Mutating a Helical Minibinder Against an Evansella DUF4245 Protein

The target was a DUF4245 domain-containing protein from Evansella, possibly just one domain of it, and the starting design was a 73-residue minibinder.

Target sequence: MTFNQAVRELPFPVLLPDDLPEGWEIAETVYDEELLVVSYDTGDGGRIELVQDQNIQGLELYTLRNYIISGSTSQDLIESGITIQEFSDFIGELISFDEPVPTIQYTFVKKKNLFGSLENIPVYQVIGKEATLGDIRKFTERLEAVPQ

Starting sequence: ESRAERFLRALLREARVYLYEYGYSRDSRRFYIKVNRFLRRLFDEYRDAPEFDEEYLERRIEEEVERFMEENR

A model of the two together, with the target as the first chain:
């Protein structure tokens, strides 16, 4: 199976960046009939990993919808140290930890998908290792659906 | 989405954070894949449990996470 075949055959909309920020490059790819993971080296020694796997669980979809509608957040998220973050057409949850390596985990959906059935909507994840929130933002805002 | 499914999603979110932090020094791509597939299996297994008990579910998930970590040390 080739990369292009995997992209066409995956059972969810595949996102890839239109271009990369200057100095960034693809490091590795992993794919099969169920998932696609693309890793990038940033120009500053960080790593960004784009995880596309229909098995991603745990995102608080109703809370994210309510946030868009009213600006309300969840006390459970606040107590868990989770920040709701919007980037362009996406909304999701940011989790950060410093050990063993500074990491930002952004789990997200397309905003428009929150206003229909919440069964089986695509969920995506960007993980930055030794990368800044700015790195996560500029990467995520470049993501576009690929023709399948 | 039922109240049980919402509670389960919150438990699995906490487990994902913990497992990603715990296993970060490994080959993280393969570990993310393993974690995501493991958590999906747990969601599918427990979303349709015939009875809902938050304390039972929490303990069960913690036990599953501990076993997962032992199997993937």
């Amino acid at each position: 199976m080739t990369f292009n075949q995997a992209v066409r055959e995956l059972p969810f909309p595949v996102l890839l960046p239109d271009d990369l920020p200057e100095g960034w490059e693809i490091a590795e790819t992993v794919y099969d009939e169920e998932l696609l993971v693309v890793s990038y080296d940033t120009g500053d020694g960080g790593r960004i990993e784009l995880v596309q796997d229909q098995n991603i669980q745990g995102l608080e979809l109703y809370t994210l919808r309510n946030y868009i509608i009213s600006g309300s957040t969840s006390q459970d998220l606040i107590e868990s140290g989770i920040t709701i973050q919007e980037f362009s057409d996406f909304i999701g949850e940011l989790i950060s930890f410093d050990e063993p390596v500074p990491t930002i985990q952004y789990t997200f959906v397309k905003k428009k998908n929150l206003f229909g059935s919440l069964e089986n909507i695509p969920v995506y994840q960007v993980i930055g290792k030794e990368a800044t929130l700015g790195d996560i933002r500029k990467f995520t805002e470049r993501l576009e659906a690929v023709p399948q | 989405e039922s109240r049980a499914e919402r509670f389960l999603r919150a438990l699995l979110r906490e487990a994902r954070v913990y497992l990603y932090e715990y296993g970060y020094s490994r080959d993280s791509r393969r570990f993310y894949i393993k974690v995501n597939r493991f958590l999906r299996r747990l969601f599918d297994e427990y979303r349709d449990a015939p009875e809902f008990d938050e304390e039972y579910l929490e303990r069960r998930i913690e036990e599953e996470v501990e076993r997962f970590m032992e199997e993937n040390r």

The binder laid two helices across a face made largely of target strands. On the first, Val17 and Tyr20 met the target's Ile95 and Ile127, respectively. On the second, Ile33 rested against the target's Leu35 and Val37. Binder arginines paired with surrounding acidic residues. All structures and binding outcomes here were computed, not measured. Each mutant was made from, and compared with, the best binder so far, called the template.

1. Valine 17, which touched the target's Ile95, was changed to isoleucine, and phenylalanine 43, against the target's Gln57, to leucine. With these mutations, the predicted complex was about as tight as before, and the template stayed. The larger Ile17 also reached the target's Phe97, while Leu43 kept the Gln57 contact. The extra packing brought no evident net gain.

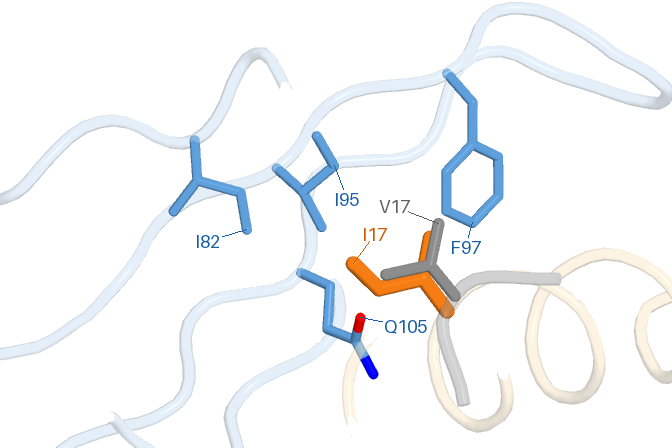
Valine 17 (gray) to isoleucine (orange), with the target's Ile82, Ile95, Phe97 and Gln105 in blue. In every panel, a dashed line is a polar contact in that particular model; the text counts only contacts that most of the models share.

2. Glutamate 1 was changed to lysine, arginine 16 to glutamate and phenylalanine 43 to histidine. The original residues had touched the target's Tyr62, Gln57 and Gln105, and Gln57, respectively. Given these mutations, the model expected diminished binding, and it could not place the binder reliably. Glutamate probably could not replace Arg16's hydrogen bond to the Gln57 backbone, though all three mutations were suspect.

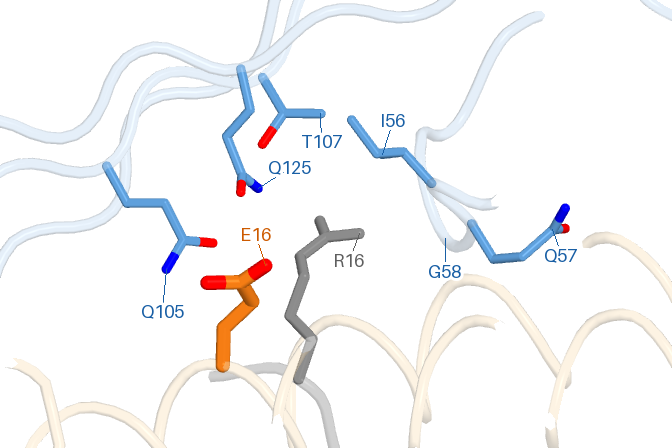
Arginine 16 to glutamate, overlaid on the template's pose, near the target's Gln57 and Gln105.

3. Arginine 9 was changed to lysine, tyrosine 20 to phenylalanine and glutamate 21 to arginine. Arg9 had hydrogen-bonded to the target's Gln57, Tyr20 to its Gln125, and Glu21 had lain against its Phe97. Together the mutations shifted predicted binding favorably, and this mutant became the template. Lys9 only grazed the target. Phe20 kept tyrosine's packing on the target's Gln105, Gln125 and Ile127, and its backbone bonded to Lys129. Arg21 stayed on Phe97 and bonded to the target's Glu99 backbone. A positive charge plausibly suited that acidic loop, but no mutation was tested alone.

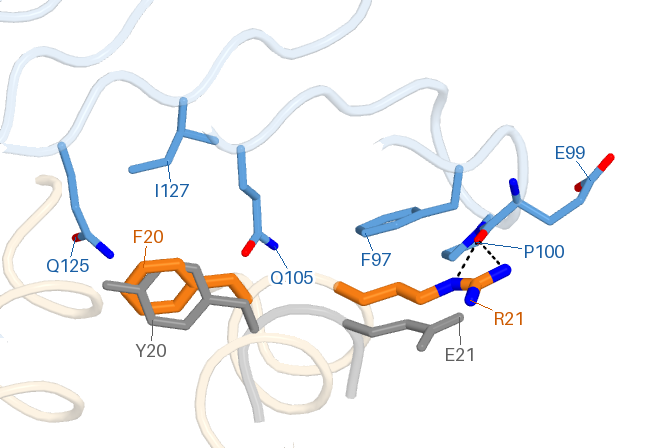
Tyrosine 20 to phenylalanine and glutamate 21 to arginine, with the target's Phe97, Glu99 and Ile127.

4. Arginine 37, salt-bridged to the target's Asp32 and Glu34, was changed to isoleucine, and phenylalanine 43, on the target's Gln57, to tyrosine. Judged against the template, the mutant's predicted hold was far looser. No dependable pose emerged. Isoleucine cannot pair with carboxylates, so lost salt bridges were a likely cause.

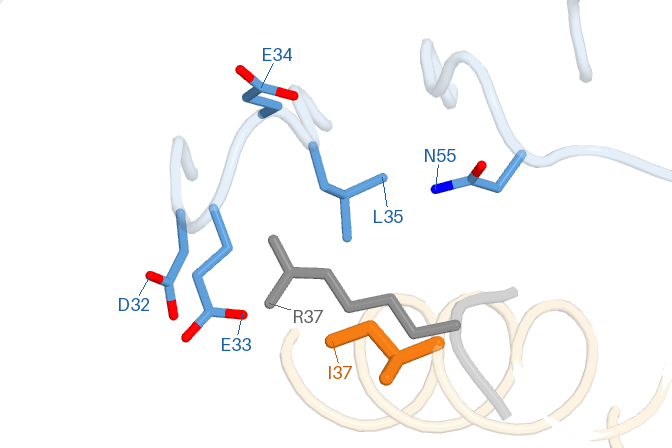
Arginine 37 to isoleucine, with the target's Asp32, Glu33 and Glu34.

5. Phenylalanine 20, on the target's Ile127, was changed to methionine, and arginine 21, on its Phe97 and Glu99, to lysine. Arginine 26, without a steady partner, became glutamine. The computed effect was to reduce binding greatly, leaving the binder's position uncertain. Methionine and lysine preserve hydrophobicity and charge, so the flat ring and guanidinium group they replaced may have mattered.

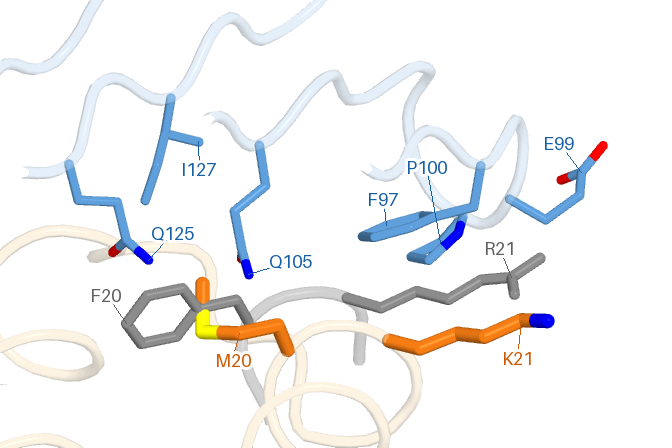
Phenylalanine 20 to methionine and arginine 21 to lysine, with the target's Phe97, Glu99 and Ile127.

6. Glutamate 1 was changed to methionine, alanine 10 to arginine and asparagine 36 to glycine. Only Asn36 had steady contacts, bonding to the target's Asp53 and touching Asn55. The model suggested much lower affinity and settled on no convincing arrangement. Glycine removes that bond and tends to destabilize helices, but its share of the loss was unclear.

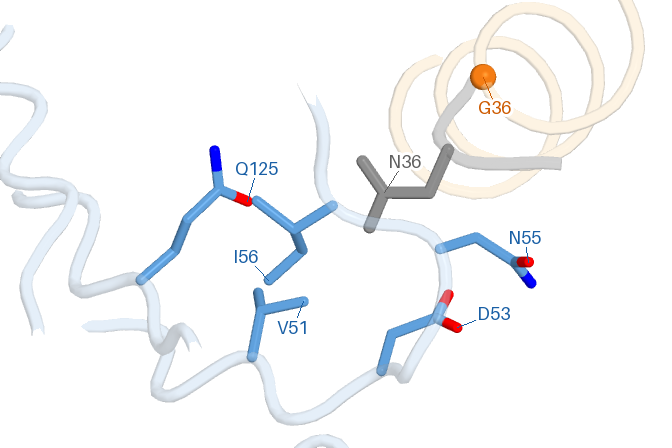
Asparagine 36 to glycine, overlaid on the template's pose, near the target's Asp53 and Asn55.

7. Phenylalanine 20 was changed to histidine, tyrosine 24 to lysine and arginine 30 to lysine. Phe20 had covered the target's Gln105, Gln125 and Ile127, Tyr24 had brushed its Glu49 and Lys129, and Arg30 had touched its Val30. With these mutations, the modelled complex was weaker. His20 retained only Gln105, Lys24 skimmed the target's Pro100 and Val101, and Lys30 had no lasting contact. A smaller, more polar ring probably suited Ile127 poorly.

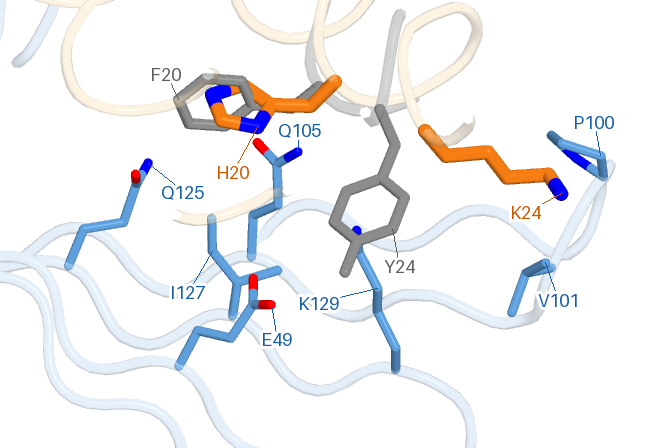
Phenylalanine 20 to histidine and tyrosine 24 to lysine, with the target's Pro100, Gln105 and Ile127.

8. Arginine 21 was changed to tryptophan, arginine 40 to glutamine and phenylalanine 43 to asparagine. The first had engaged the target's Phe97 and Glu99, the others the loop holding its Asn55 and Gln57. The model expected sharply diminished binding and gave no trustworthy complex. Removing two positive charges beside an acidic target may have contributed.

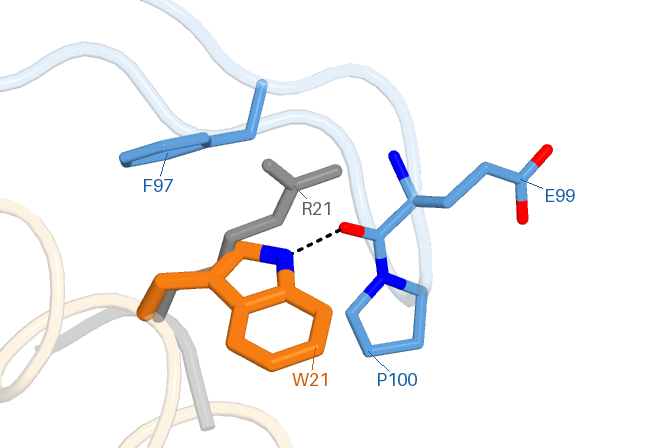
Arginine 21 to tryptophan, with the target's Phe97, Glu99 and Pro100.

9. Valine 17, on the target's Ile95 and Phe97, was changed to asparagine, and asparagine 36, bonded to its Asp53, to glycine. The pair shifted predicted binding unfavorably. Asn17 left the hydrophobic patch and only brushed the target's Gln105 and Gln125, while Gly36 had no steady partner. A polar amide was probably a poor match for that patch. A pose survived, so Gly36 alone seemed insufficient to explain mutant 6.

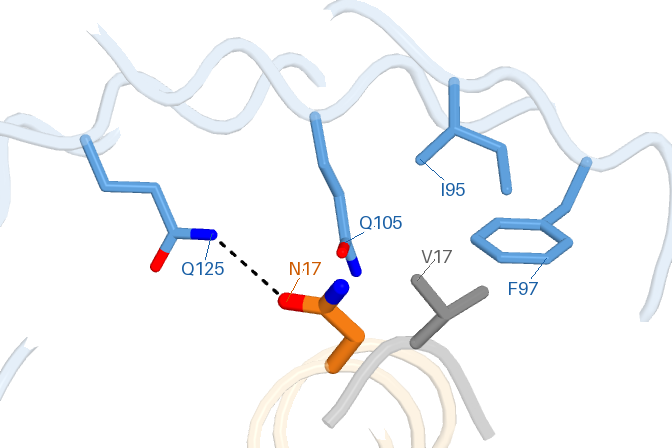
Valine 17 to asparagine, with the target's Ile95, Phe97, Gln105 and Gln125.

10. Serine 28, then without steady contacts, was changed to phenylalanine, asparagine 36, by the target's Asp53, to tyrosine, and phenylalanine 43, on its Gln57, to tyrosine. The mutant's predicted hold was much looser, and its placement was unresolved. Large rings may have crowded the interface, although Tyr43, shared with mutant 4, was also suspect.

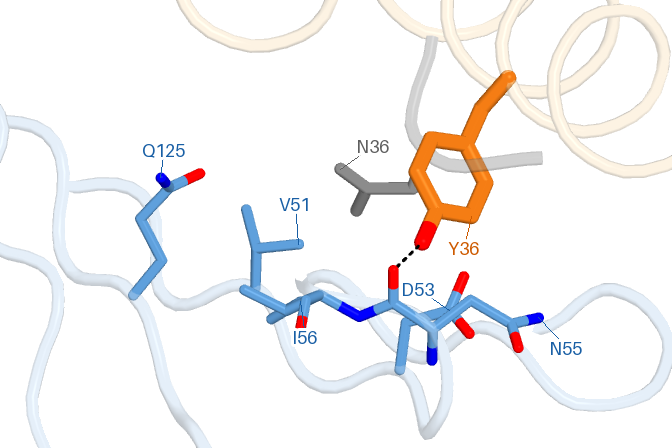
Asparagine 36 to tyrosine, with the target's Val51, Asp53 and Asn55.

11. Arginine 21, on the target's Phe97 and Glu99, was changed to asparagine, and arginine 40, on its Asn55 and Gln57, to serine. The computed effect was a large reduction in binding, with no reliable docking. These short, neutral replacements probably lacked the reach and charge of arginine.

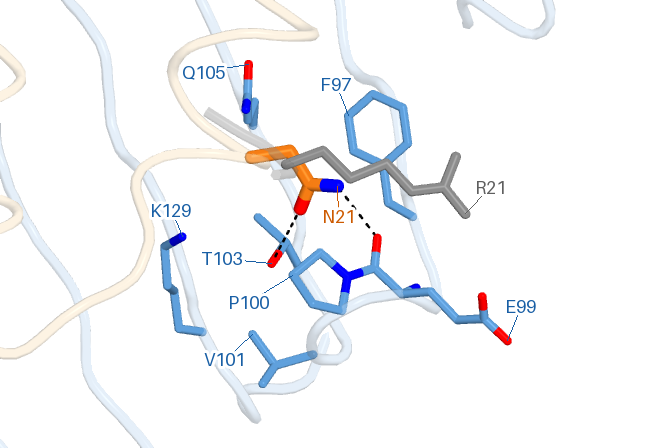
Arginine 21 to asparagine, with the target's Phe97, Glu99 and Pro100.

12. Arginine 21 was changed to lysine, tyrosine 24 to isoleucine and asparagine 36 to alanine. The old residues had met the target's Phe97 and Glu99, Glu49 and Lys129 (faintly), and Asp53 and Asn55, respectively. The model suggested far lower affinity and could not position the binder. Lys21 had also appeared in mutant 5, hinting that charge alone was insufficient there.

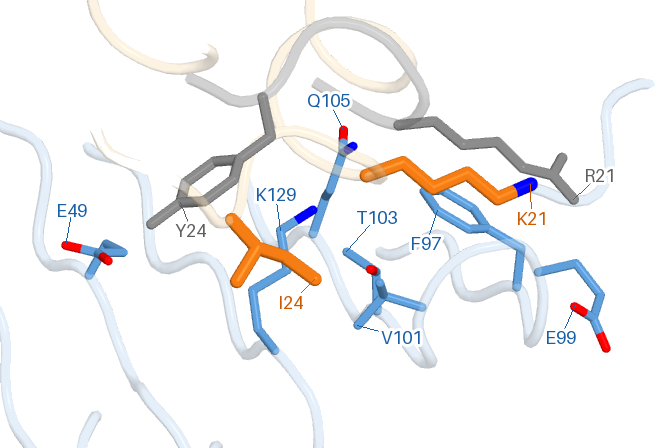
Arginine 21 to lysine and tyrosine 24 to isoleucine, overlaid on the template's pose, near the target's Phe97, Glu99 and Lys129.

13. Phenylalanine 20 was changed to alanine, arginine 30 to glutamine and tyrosine 32 to phenylalanine. Both aromatics had rested on the target's Ile127, Tyr32 also on its Glu49 and Val51, and Arg30 on its Val30. The predicted complex was much weaker, with no well-defined geometry. Losing the ring at position 20 probably left a gap in the packing.

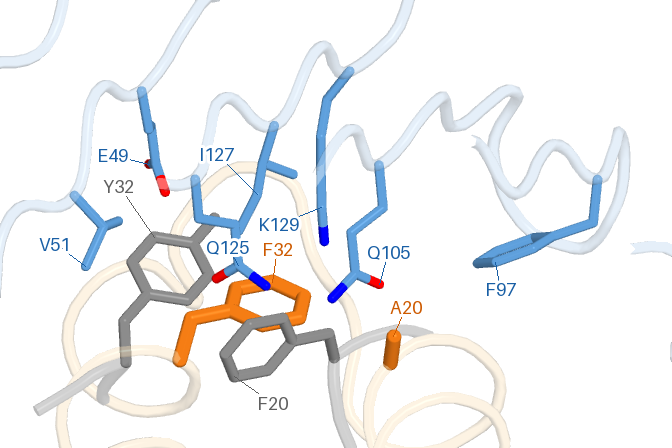
Phenylalanine 20 to alanine and tyrosine 32 to phenylalanine, with the target's Glu49, Val51 and Ile127.

14. Valine 17, on the target's Ile95 and Phe97, was changed to isoleucine, and arginine 29 to proline. Arg29 had formed salt bridges with the target's Glu28 and Glu49 but lay near its positive Arg47. The model expected greatly improved binding, and this mutant became the template. Ile17 kept the hydrophobic contacts and added a backbone hydrogen bond to the target's Gln105. Pro29 nestled against the target's Val30 and Val37, and the binder's Ser28 now bonded to Glu49. Proline fits well in a helix's first turn, and here it probably traded repulsion for nonpolar packing, though the two mutations' contributions were not separated.

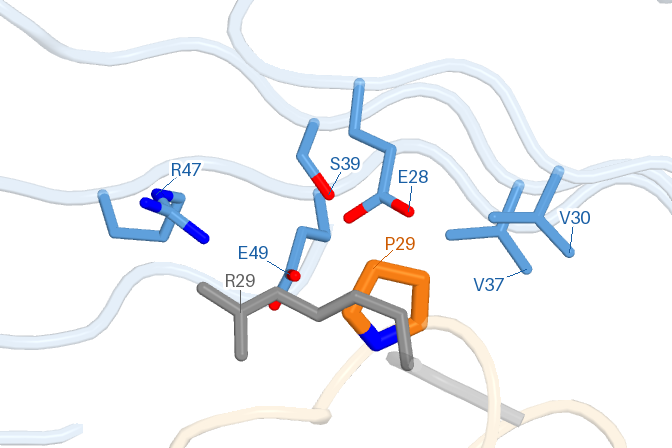
Arginine 29 to proline, with the target's Glu28, Val30, Val37, Arg47 and Glu49.

15. Arginine 26 was changed to glutamine and lysine 34 to leucine; neither had touched the target steadily. The mutations shifted predicted binding unfavorably. Gln26 reached the target's Val101 and Leu34 remained free, while the binder's Arg13 and Arg16 lost contacts with the target's Gly58 and Ile56. Local contacts did not explain the decline, though reduced positive charge might.

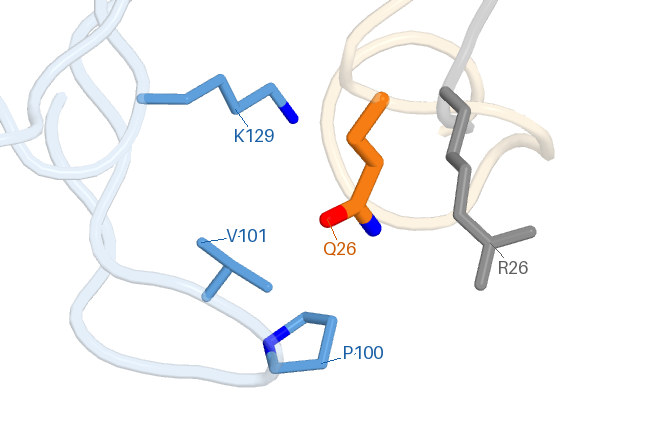
Arginine 26 to glutamine, with the template overlaid on the mutant's pose, near the target's Pro100, Val101 and Lys129.

16. Isoleucine 17, on the target's Ile95, Phe97 and Gln105, was returned to valine, and phenylalanine 43, on its Gln57, was changed to methionine. The predicted hold was looser. Both replacements kept their packing partners, but the backbone bond to Gln105 disappeared, as did the bond between the binder's Ser28 and the target's Glu49. Isoleucine may have helped seat the binder, although Met43 could equally have caused the loss.

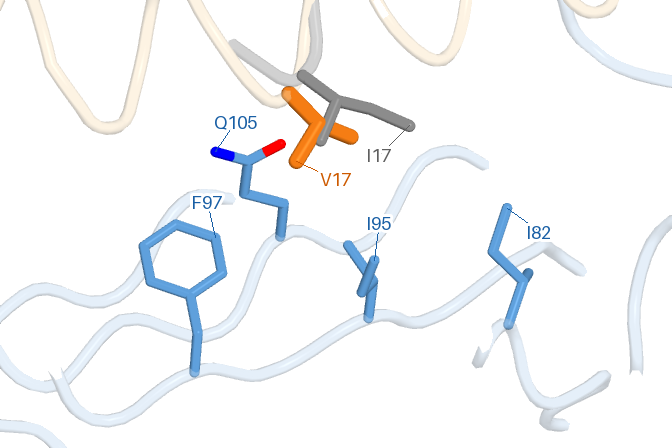
Isoleucine 17 to valine, with the target's Ile95, Phe97 and Gln105.

17. Arginine 13 was changed to proline, isoleucine 17 to phenylalanine and tyrosine 22 to tryptophan. They had engaged the target's Gly58 and Glu60, Ile95 and Phe97, and Pro100, respectively. The computed effect was to reduce binding severely, and no credible pose remained. Unlike Pro29, Pro13 fell in mid-helix, where it probably disrupted the backbone besides removing a salt bridge.

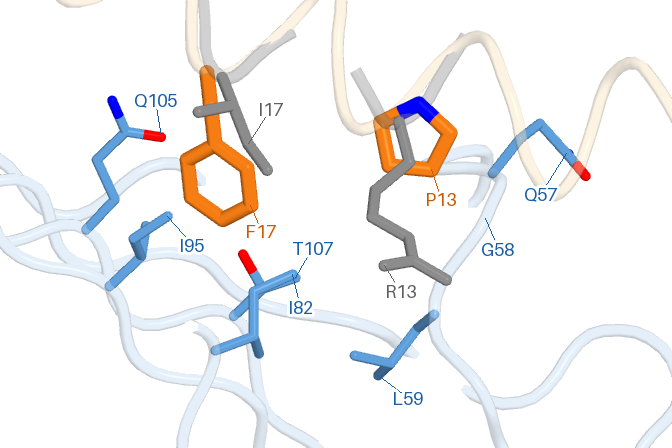
Arginine 13 to proline and isoleucine 17 to phenylalanine, overlaid on the template's pose, near the target's Gly58 and Ile95.

The best design was mutant 14, carrying Lys9, Ile17, Phe20, Arg21 and Pro29. It was predicted to bind far better than the starting design, through a confidently modelled interface.

Final sequence: ESRAERFLKALLREARIYLFRYGYSRDSPRFYIKVNRFLRRLFDEYRDAPEFDEEYLERRIEEEVERFMEENR

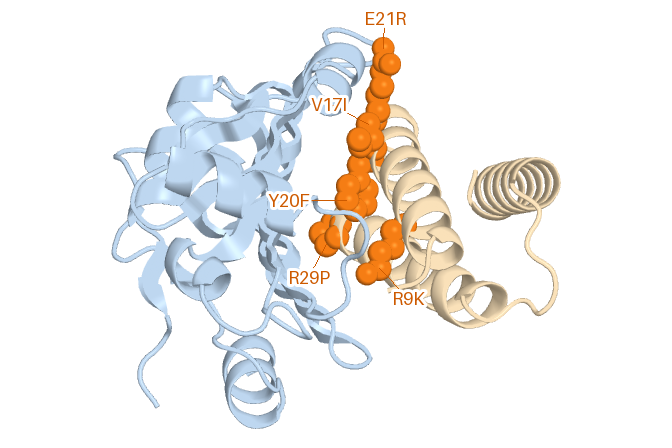
The final complex, with the target pale blue, the binder pale orange and side chains that differ from the start as orange spheres.

Against this target, the predictions favored a hydrophobic center bordered by arginines. At the center, they favored a branched aliphatic residue at binder position 17 for the target's Ile95 and Phe97, phenylalanine at 20 for its Ile127, and proline at 29 for its Val30 and Val37. The binder's Tyr32 and Ile33 extended this packing. At the border, the best design used Arg13 for the target's Glu60, Arg16 for its Gln57 backbone, Arg21 for its Phe97 and Glu99, Arg30 for its Glu28, and Arg37 for its Asp32 and Glu33.

The predictions disfavored polar residues at 17, loss of the benzene ring at 20, replacement of those border arginines even by lysine, glycine or tyrosine at 36, and proline in mid-helix. Since every mutant combined mutations, each single-position preference remained an inference.